The target is a BTB/POZ domain-containing protein from flowering plants (Mesangiospermae).

Target sequence: MLDILVERQIAEEFLRTWAMQTELAEMHCKVPAIHRYEVSRVTARLFVGVGKGQILVSKEARCQLLSTWLEPFYEDFGWMRRACKGLDRHLIEDGLANTILTLPLQMQQEILLAWFNRFLNSGEDCPNIQRGFEVWWRRAFWKRNAEPEQPPRLRITAVCENS

Starting nanobody, numbered sequentially along the chain: QVQLVESGGGLVQAGGSLRLSCGASGTTSKPMDTGWYRQASGKQRELVASILVTGMPDYADSVKGRFTISRDNAKNTVYLQMNSLKPEDTAVYYCKAIFLRGKRLVSYWGQGTQVTVSS

Modelled complex:
């Protein structure tokens, strides 16, 4: 019991620290993929932990994690998948999708629409979070699309803290 | 200018089948979502079925098991196969497509096609 609680607290503090490593994330593109994808494996484990409810952090921390590390993670997913034998890509993809679905709705929209454009252009090198996109779409649009004479109102705004 | 053209409506006896088509012209973009709506006389327009750009369909409970929505990406056309039709399915059927334009979603509607199911 105590060891489980300590491990969870350590993981939560690590996530907060990792999310704030903006300078490391900005240097990401200057490092060859064969060396940097190990950094993206750390991010993948955090997505899995958050997505499964094993790491419990504030909405602000989850937003910061995605703001700092989502783009580098996308850039490395192909390498990570190919270089890491035994990688459970579905676990990581589900973890990422679930993490995104816990964000403020405006951030969910921004991320998922951007993801769709990347998915069309990058194929298997882009994480497949289609199930998360479909969940978001149904939550956002099924009943609102029942109004026949008004287009749906979707506004993409800057990512911010609240909902 | 994006235009949606429905076809395939008509008169059919109960238990029969029809296939509706919705073709998009004036764009090479694929819609994010395409749906079929229907409006019976004196009633509100209701969503019948939709298909997301990912291929995932969704149906109203009243048509599950009888209607199938599908997409032919090569023709940029969405179909609604309507089987085991009932007089209650009589309505004007409208196609609605939602496109991503920049960062905005924009909807277009077709003009509608009449489906009449006689008993």
């Amino acid at each position: 019991m105590l060891d489980i609680l300590v491990e969870r607290q350590i993981a939560e503090e690590f996530l907060r620290t990792w999310a704030m490593q903006t300078e490391l994330a900005e240097m990401h593109c200057k490092v060859p993929a064969i060396h940097r994808y190990e950094v993206s494996r750390v991010t993948a484990r955090l997505f899995v932990g958050v997505g499964k409810g094993q790491i419990l952090v504030s909405k602000e921390a989850r937003c910061q994690l995605l703001s700092t590390w989502l783009e580098p993670f996308y850039e490395d997913f192909g390498w990570m998948r190919r270089a890491c034998k035994g990688l459970d890509r579905h676990l990581i993809e589900d973890g990422l999708a679930n993490t995104i679905l816990t964000l403020p709705l405006q951030m969910q929209q921004e991320i998922l629409l951007a993801w769709f454009n990347r998915f069309l252009n990058s194929g298997e090198d882009c994480p497949n979070i289609q199930r998360g996109f479909e969940v978001w779409w149904r939550r956002a649009f099924w009943k609102r699309n029942a109004e026949p004479e008004q287009p749906p109102r979707l506004r993409i705004t800057a990512v911010c803290e609240n909902s | 200018q994006v235009q949606l053209v429905e076809s395939g409506g008509g008169l059919v006896q109960a238990g029969g089948s029809l296939r509706l088509s919705c073709g998009a012209s004036g764009t090479t973009s694929k819609p994010m979502d395409t749906g079929w709506y229907r409006q019976a006389s004196g009633k509100q327009r209701e969503l019948v079925a939709s298909i997301l750009v990912t291929g995932m369909p969704d149906y109203a409970d009243s048509v599950k098991g009888r209607f199938t929505i599908s997409r032919d990406n090569a023709k940029n056309t969405v179909y609604l196969q309507m089987n085991s039709l009932k007089p209650e399915d009589t309505a004007v059927y409208y196609c609605k497509a939602i496109f991503l334009r920049g960062k905005r979603l924009v909807s277009y509607w077709g003009q509608g096609t009449q489906v009449t199911v006689s008993s």

Every structure and binding outcome here is computed by a prediction model rather than measured.

## Candidate 1: Leu52→Ala

My guess, from the prediction, is that Leu52→Ala greatly weakens binding. In the baseline, our best design so far, this CDR2 leucine rests against the target's Phe133, Glu134 and Trp137. Alanine yields no reliable pose, probably because a lone methyl group cannot fill that space.

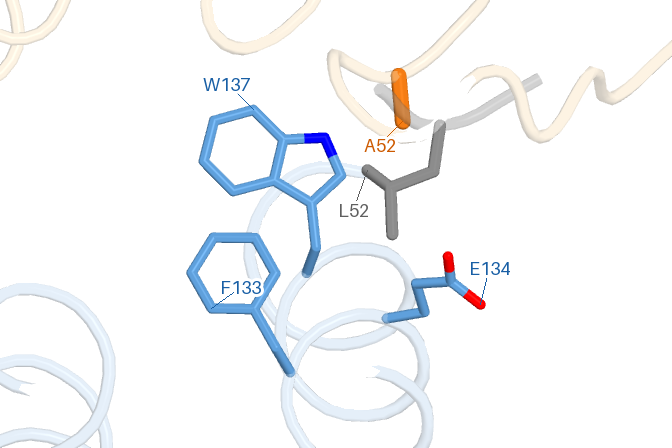
Leu52→Ala beside the target's Phe133, Glu134 and Trp137, with the old side chain gray, the new one orange and target residues blue. These views use one predicted model apiece and draw its polar contacts as dashes; the text follows the consensus of the predictions, so the two can differ.

## Candidate 2: Asp33→Phe

The Asp33→Phe candidate is predicted to bind less avidly than the baseline. This CDR1 aspartate touches the target's Trp137 and hydrogen-bonds to it. Phenylalanine adds bulk and cannot accept that bond, which may be why the complex becomes uncertain.

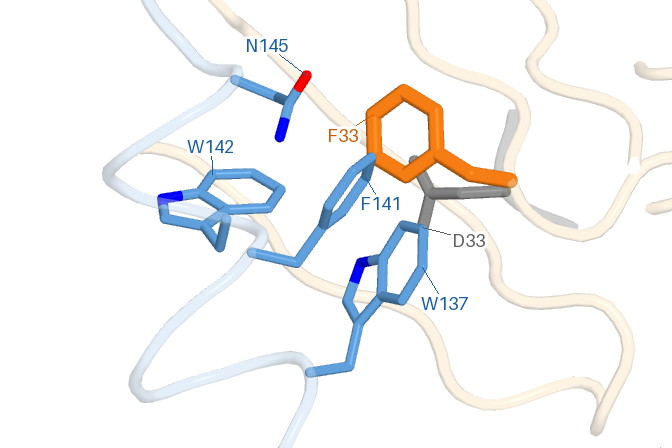
Asp33→Phe near the target's Trp137, Phe141 and Trp142.

## Candidate 3: Leu105→Ile

The Leu105→Ile substitution compromises predicted affinity. Leu105, in CDR3, lies against the target's Trp137 and Phe141. Isoleucine is just as large and hydrophobic, yet gives no dependable pose, and the contacts don't tell us why.

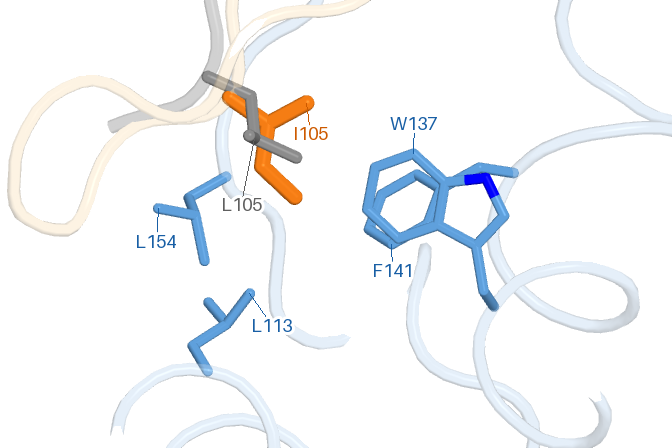
Leu105→Ile with the target's Leu113, Trp137 and Phe141.

## Candidate 4: Leu52→Phe

Introduced into this binder, Leu52→Phe is a major setback for predicted binding. The leucine's fit against the target's Phe133, Glu134 and Trp137 gives way to an uncertain complex. Since both smaller and larger side chains fare badly, I infer a space closely matched to leucine.

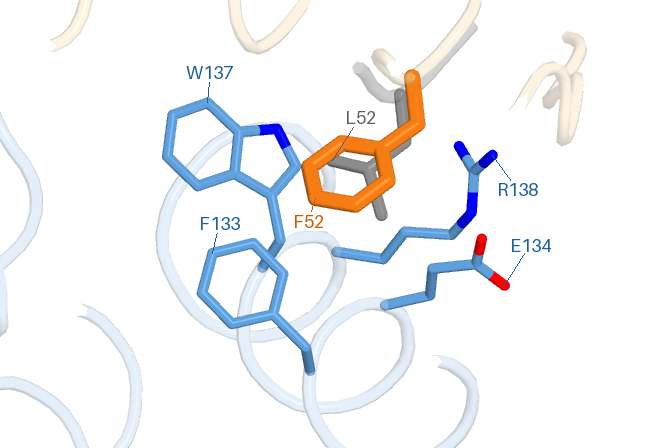
Leu52→Phe among the target's Phe133, Glu134, Trp137 and Arg138.

## Candidate 5: Leu100→Gly

For Leu100→Gly, we'd expect binding on par with the baseline's. This CDR3 leucine touches the target's Leu113, whereas glycine keeps no consistent contact and the binder repositions. That hydrophobic contact seems dispensable, but with nothing gained we keep leucine.

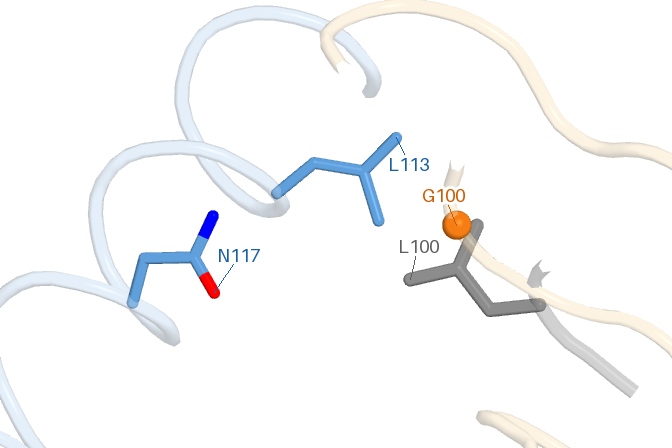
Leu100→Gly near the target's Leu113 and Asn117.

## Candidate 6: Thr54→Arg

So, Thr54→Arg versus the baseline: the candidate is predicted to bind more weakly. Thr54, in CDR2, nestles against the target's Gln130 and Phe133 and hydrogen-bonds to its Glu134. Arginine could in principle pair with that glutamate, but no convincing pose emerges, perhaps because it is too long.

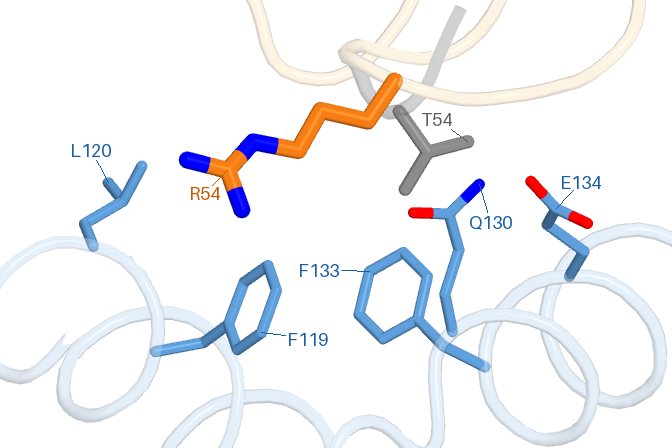
Thr54→Arg laid onto the earlier design's pose, by the target's Gln130, Phe133 and Glu134.

## Candidate 7: Leu105→Val

My guess is that Leu105→Val leaves predicted binding about unchanged. Valine retains the target's Trp137 and Phe141 and adds its Leu113. In the altered pose, the binder's Asp33 and Tyr37 hydrogen-bond to the target's Trp142 and Lys143 backbone, respectively, while the binder's Met32 and Leu52 leave the target's Phe133. These changes may cancel out, and leucine stays.

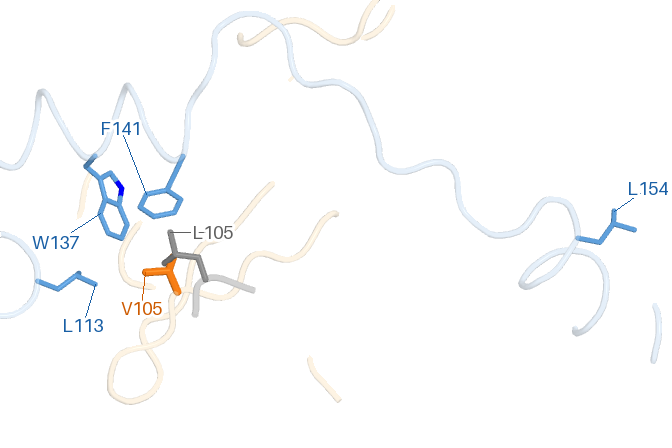
Leu105→Val with the target's Leu113, Trp137 and Phe141.

## Candidate 8: Met32→Thr

The Met32→Thr candidate is expected to bind far less avidly than the baseline. This CDR1 methionine lies across an aromatic patch formed by the target's Phe116, Phe133 and Trp137. Threonine, which cannot be placed with confidence, is probably too short and polar to cover it.

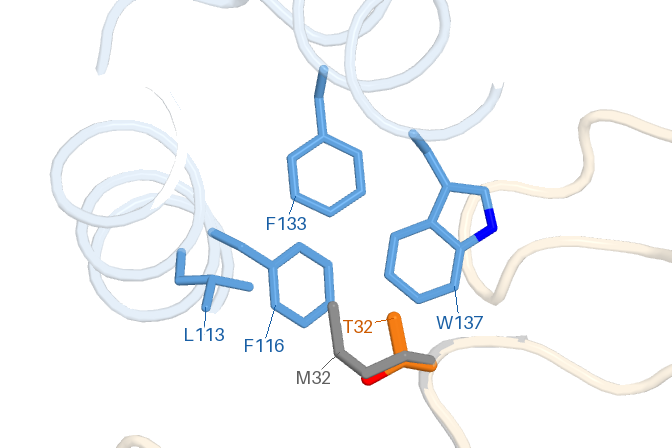
Met32→Thr laid onto the earlier design's pose, near the target's Phe116, Phe133 and Trp137.

## Candidate 9: Val53→Ile

The Val53→Ile substitution boosts predicted affinity. Both side chains at this CDR2 position meet the target's Phe116, though the pose adjusts. Isoleucine's extra carbon plausibly covers the ring better. We carry Ile53 forward in the new baseline.

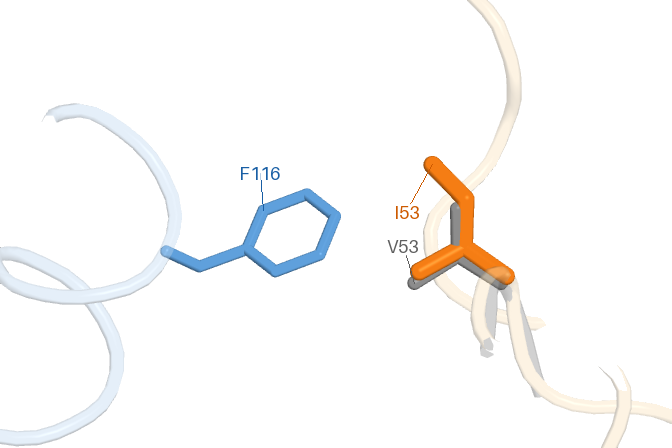
Val53→Ile by the target's Phe116, with the old binder laid onto the new pose.

## Candidate 10: Asp33→Glu

In this binder, Asp33→Glu is a large setback for predicted binding. In the current baseline, aspartate simply touches the target's Trp137. Glutamate also hydrogen-bonds to it, but the binder moves and its Leu52 loses the target's Phe133. The extra length may disturb packing that matters more than the bond.

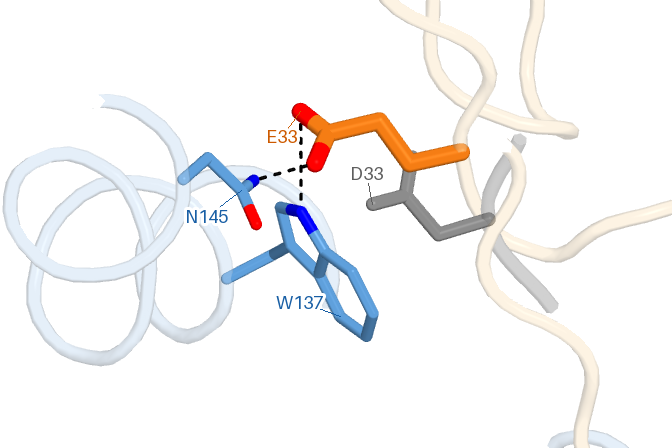
Asp33→Glu near the target's Trp137 and Asn145.

## Candidate 11: Ile98→Tyr

For Ile98→Tyr, we'd expect weaker binding than the baseline's. This CDR3 isoleucine sits against the target's Trp137. Tyrosine keeps that contact and also reaches the target's Phe141, so the contacts alone don't explain the decline. Its ring may nudge the binder into a poorer position.

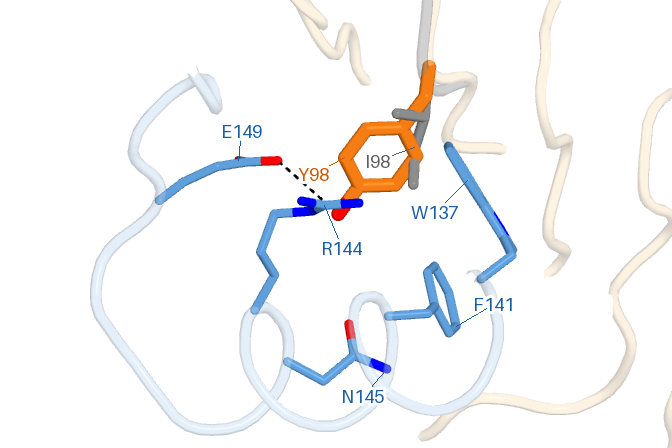
Ile98→Tyr by the target's Trp137 and Phe141, with the old binder laid onto the new pose.

## Candidate 12: Thr54→Asp

So, Thr54→Asp versus the baseline: the candidate is predicted to bind much more weakly. Threonine now touches the target's Gln130, Phe133 and Glu134, still donating a hydrogen bond to the glutamate. Aspartate gives no trustworthy pose, plausibly because it removes the donor and brings like charges together.

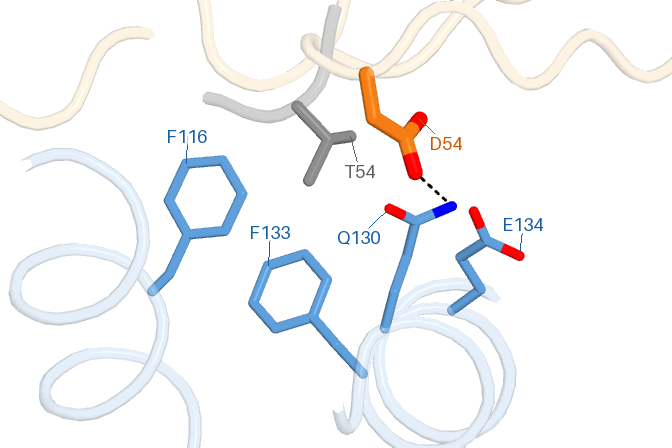
Thr54→Asp beside the target's Gln130, Phe133 and Glu134.

## Candidate 13: Thr54→Arg with Ile53 in place

My guess is that Thr54→Arg sharply weakens predicted binding on this baseline. Threonine's packing and its bond to the target's Glu134 again give way to an uncertain complex. Neither charge suits this spot, which suggests a need for a small, neutral donor.

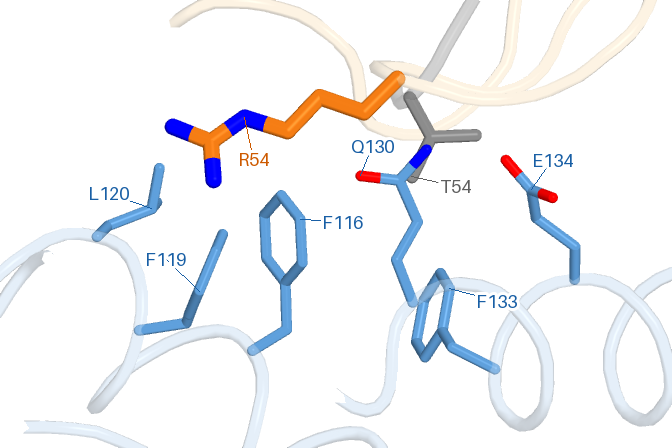
Thr54→Arg laid onto the earlier design's pose, near the target's Phe116, Gln130, Phe133 and Glu134.

## Candidate 14: Met56→Gln

The Met56→Gln candidate is predicted to bind less avidly than the baseline. Either side chain at this CDR2 position touches the target's Glu134, but with glutamine the pose moves and the binder's Thr54 stops packing against that glutamate. Methionine may suit the glutamate's carbon stem better than an amide does.

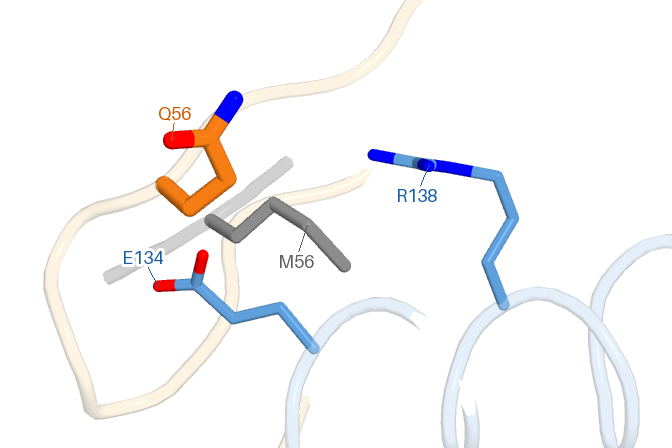
Met56→Gln with the target's Glu134 and Arg138.

## Candidate 15: Ser50→Gly

The Ser50→Gly substitution greatly boosts predicted affinity. Serine, in CDR2, presses on the target's Trp142, while glycine only grazes it. The binder resettles, bringing its Asp33 and Leu52 against that tryptophan, with a hydrogen bond from Asp33. Removing the side chain apparently makes room for the ring. Gly50 joins Ile53 in the baseline.

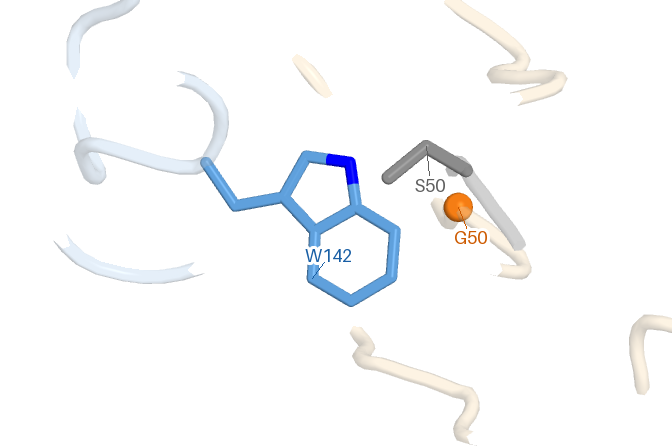
Ser50→Gly beside the target's Trp142.

## Candidate 16: Leu105→Arg

Introduced here, Leu105→Arg is a severe setback for predicted binding. Leucine now touches the target's Leu113, Trp137 and Phe141, and arginine produces no reliable pose. Burying a charge in that hydrophobic patch is probably costly, although isoleucine shows that being nonpolar isn't enough.

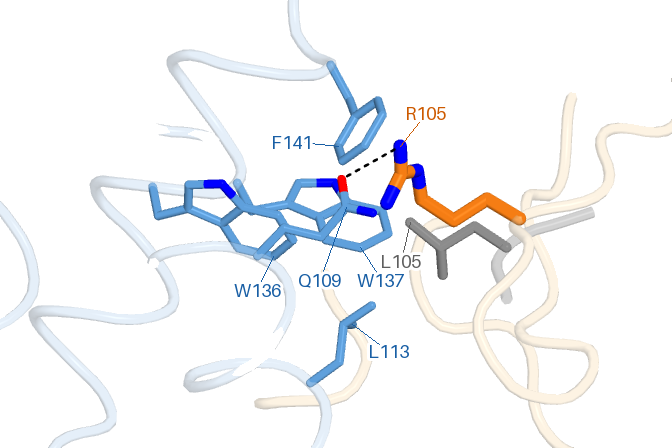
Leu105→Arg near the target's Gln109, Leu113, Trp137 and Phe141.

## Candidate 17: Asp33→Val

For Asp33→Val, we'd expect much weaker binding than the baseline's. Aspartate now touches and hydrogen-bonds to the target's Trp137 and Trp142, whereas valine merely touches Trp137. As the pose changes, the binder's Met32, Leu52 and Thr54 lose packing against the target's Trp137, Trp142 and Glu134, respectively. Taken with phenylalanine and glutamate, this suggests that both polarity and short reach matter.

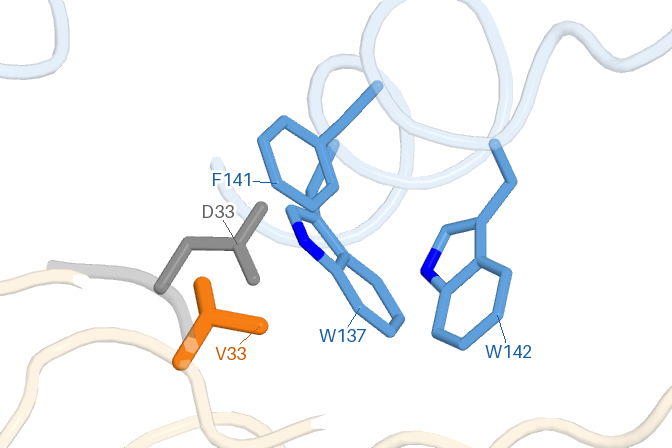
Asp33→Val with the target's Trp137, Phe141 and Trp142.

## Candidate 18: Met32→Leu

So, Met32→Leu versus the baseline: they are predicted to bind about the same. In an adjusted pose, leucine keeps the target's Phe116 and Trp137 but gives up its Phe133. Unlike threonine, it seems to supply enough hydrophobic bulk. Methionine stays.

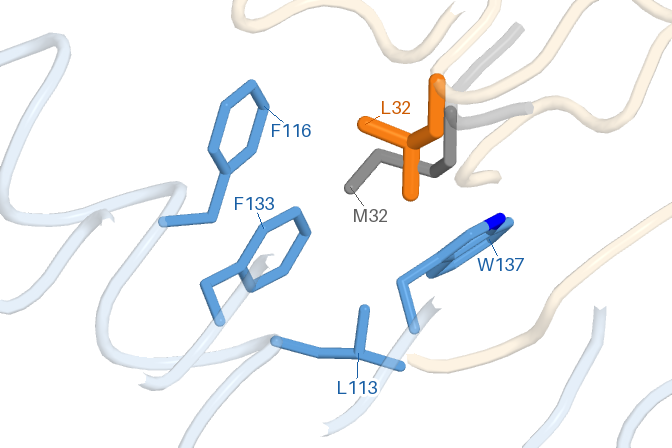
Met32→Leu among the target's Phe116, Phe133 and Trp137.

## What this target wants

The best design carries Val53→Ile and Ser50→Gly. It has a confidently modelled interface and is predicted to bind far better than the starting nanobody.

Final sequence: QVQLVESGGGLVQAGGSLRLSCGASGTTSKPMDTGWYRQASGKQRELVAGILITGMPDYADSVKGRFTISRDNAKNTVYLQMNSLKPEDTAVYYCKAIFLRGKRLVSYWGQGTQVTVSS

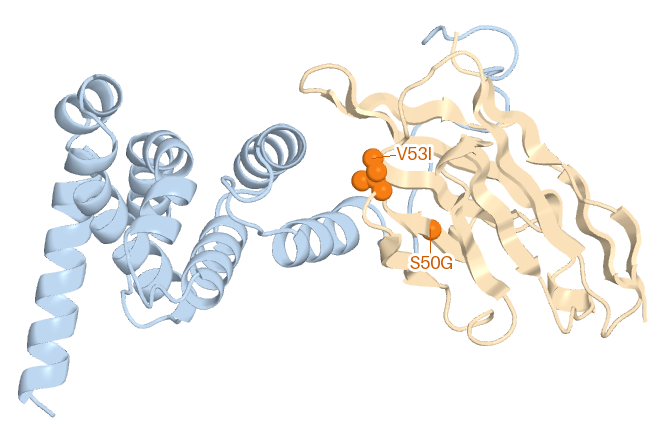
The final complex, with the target pale blue, the binder pale orange and side chains that differ from the start as orange spheres.

The predictions favor well-fitted hydrophobic side chains over the target's aromatic helical surface. On the binder, that means methionine or leucine at 32, leucine at 52, isoleucine at 53 and 98, and leucine or valine at 105. Together these cover the target's Leu113, Phe116, Phe133, Trp137 and Phe141, while the binder's Leu100 looks dispensable.

They also favor glycine at binder position 50, apparently leaving room for the target's Trp142, and short polar partners: the binder's Asp33 for the target's Trp137 and Trp142, and its Thr54 for the target's Glu134, with Met56 alongside. The binder's Leu47 contact with the target's Trp142 and its Asp58 salt bridge to the target's Arg138 remain, though neither is tested.

The predictions argue against aromatic rings at binder positions 33, 52 and 98, charges at 54, arginine or isoleucine at 105, and glutamine at 56. They also disfavor trimming 32 to threonine or 52 to alanine, and replacing Asp33, even with glutamate.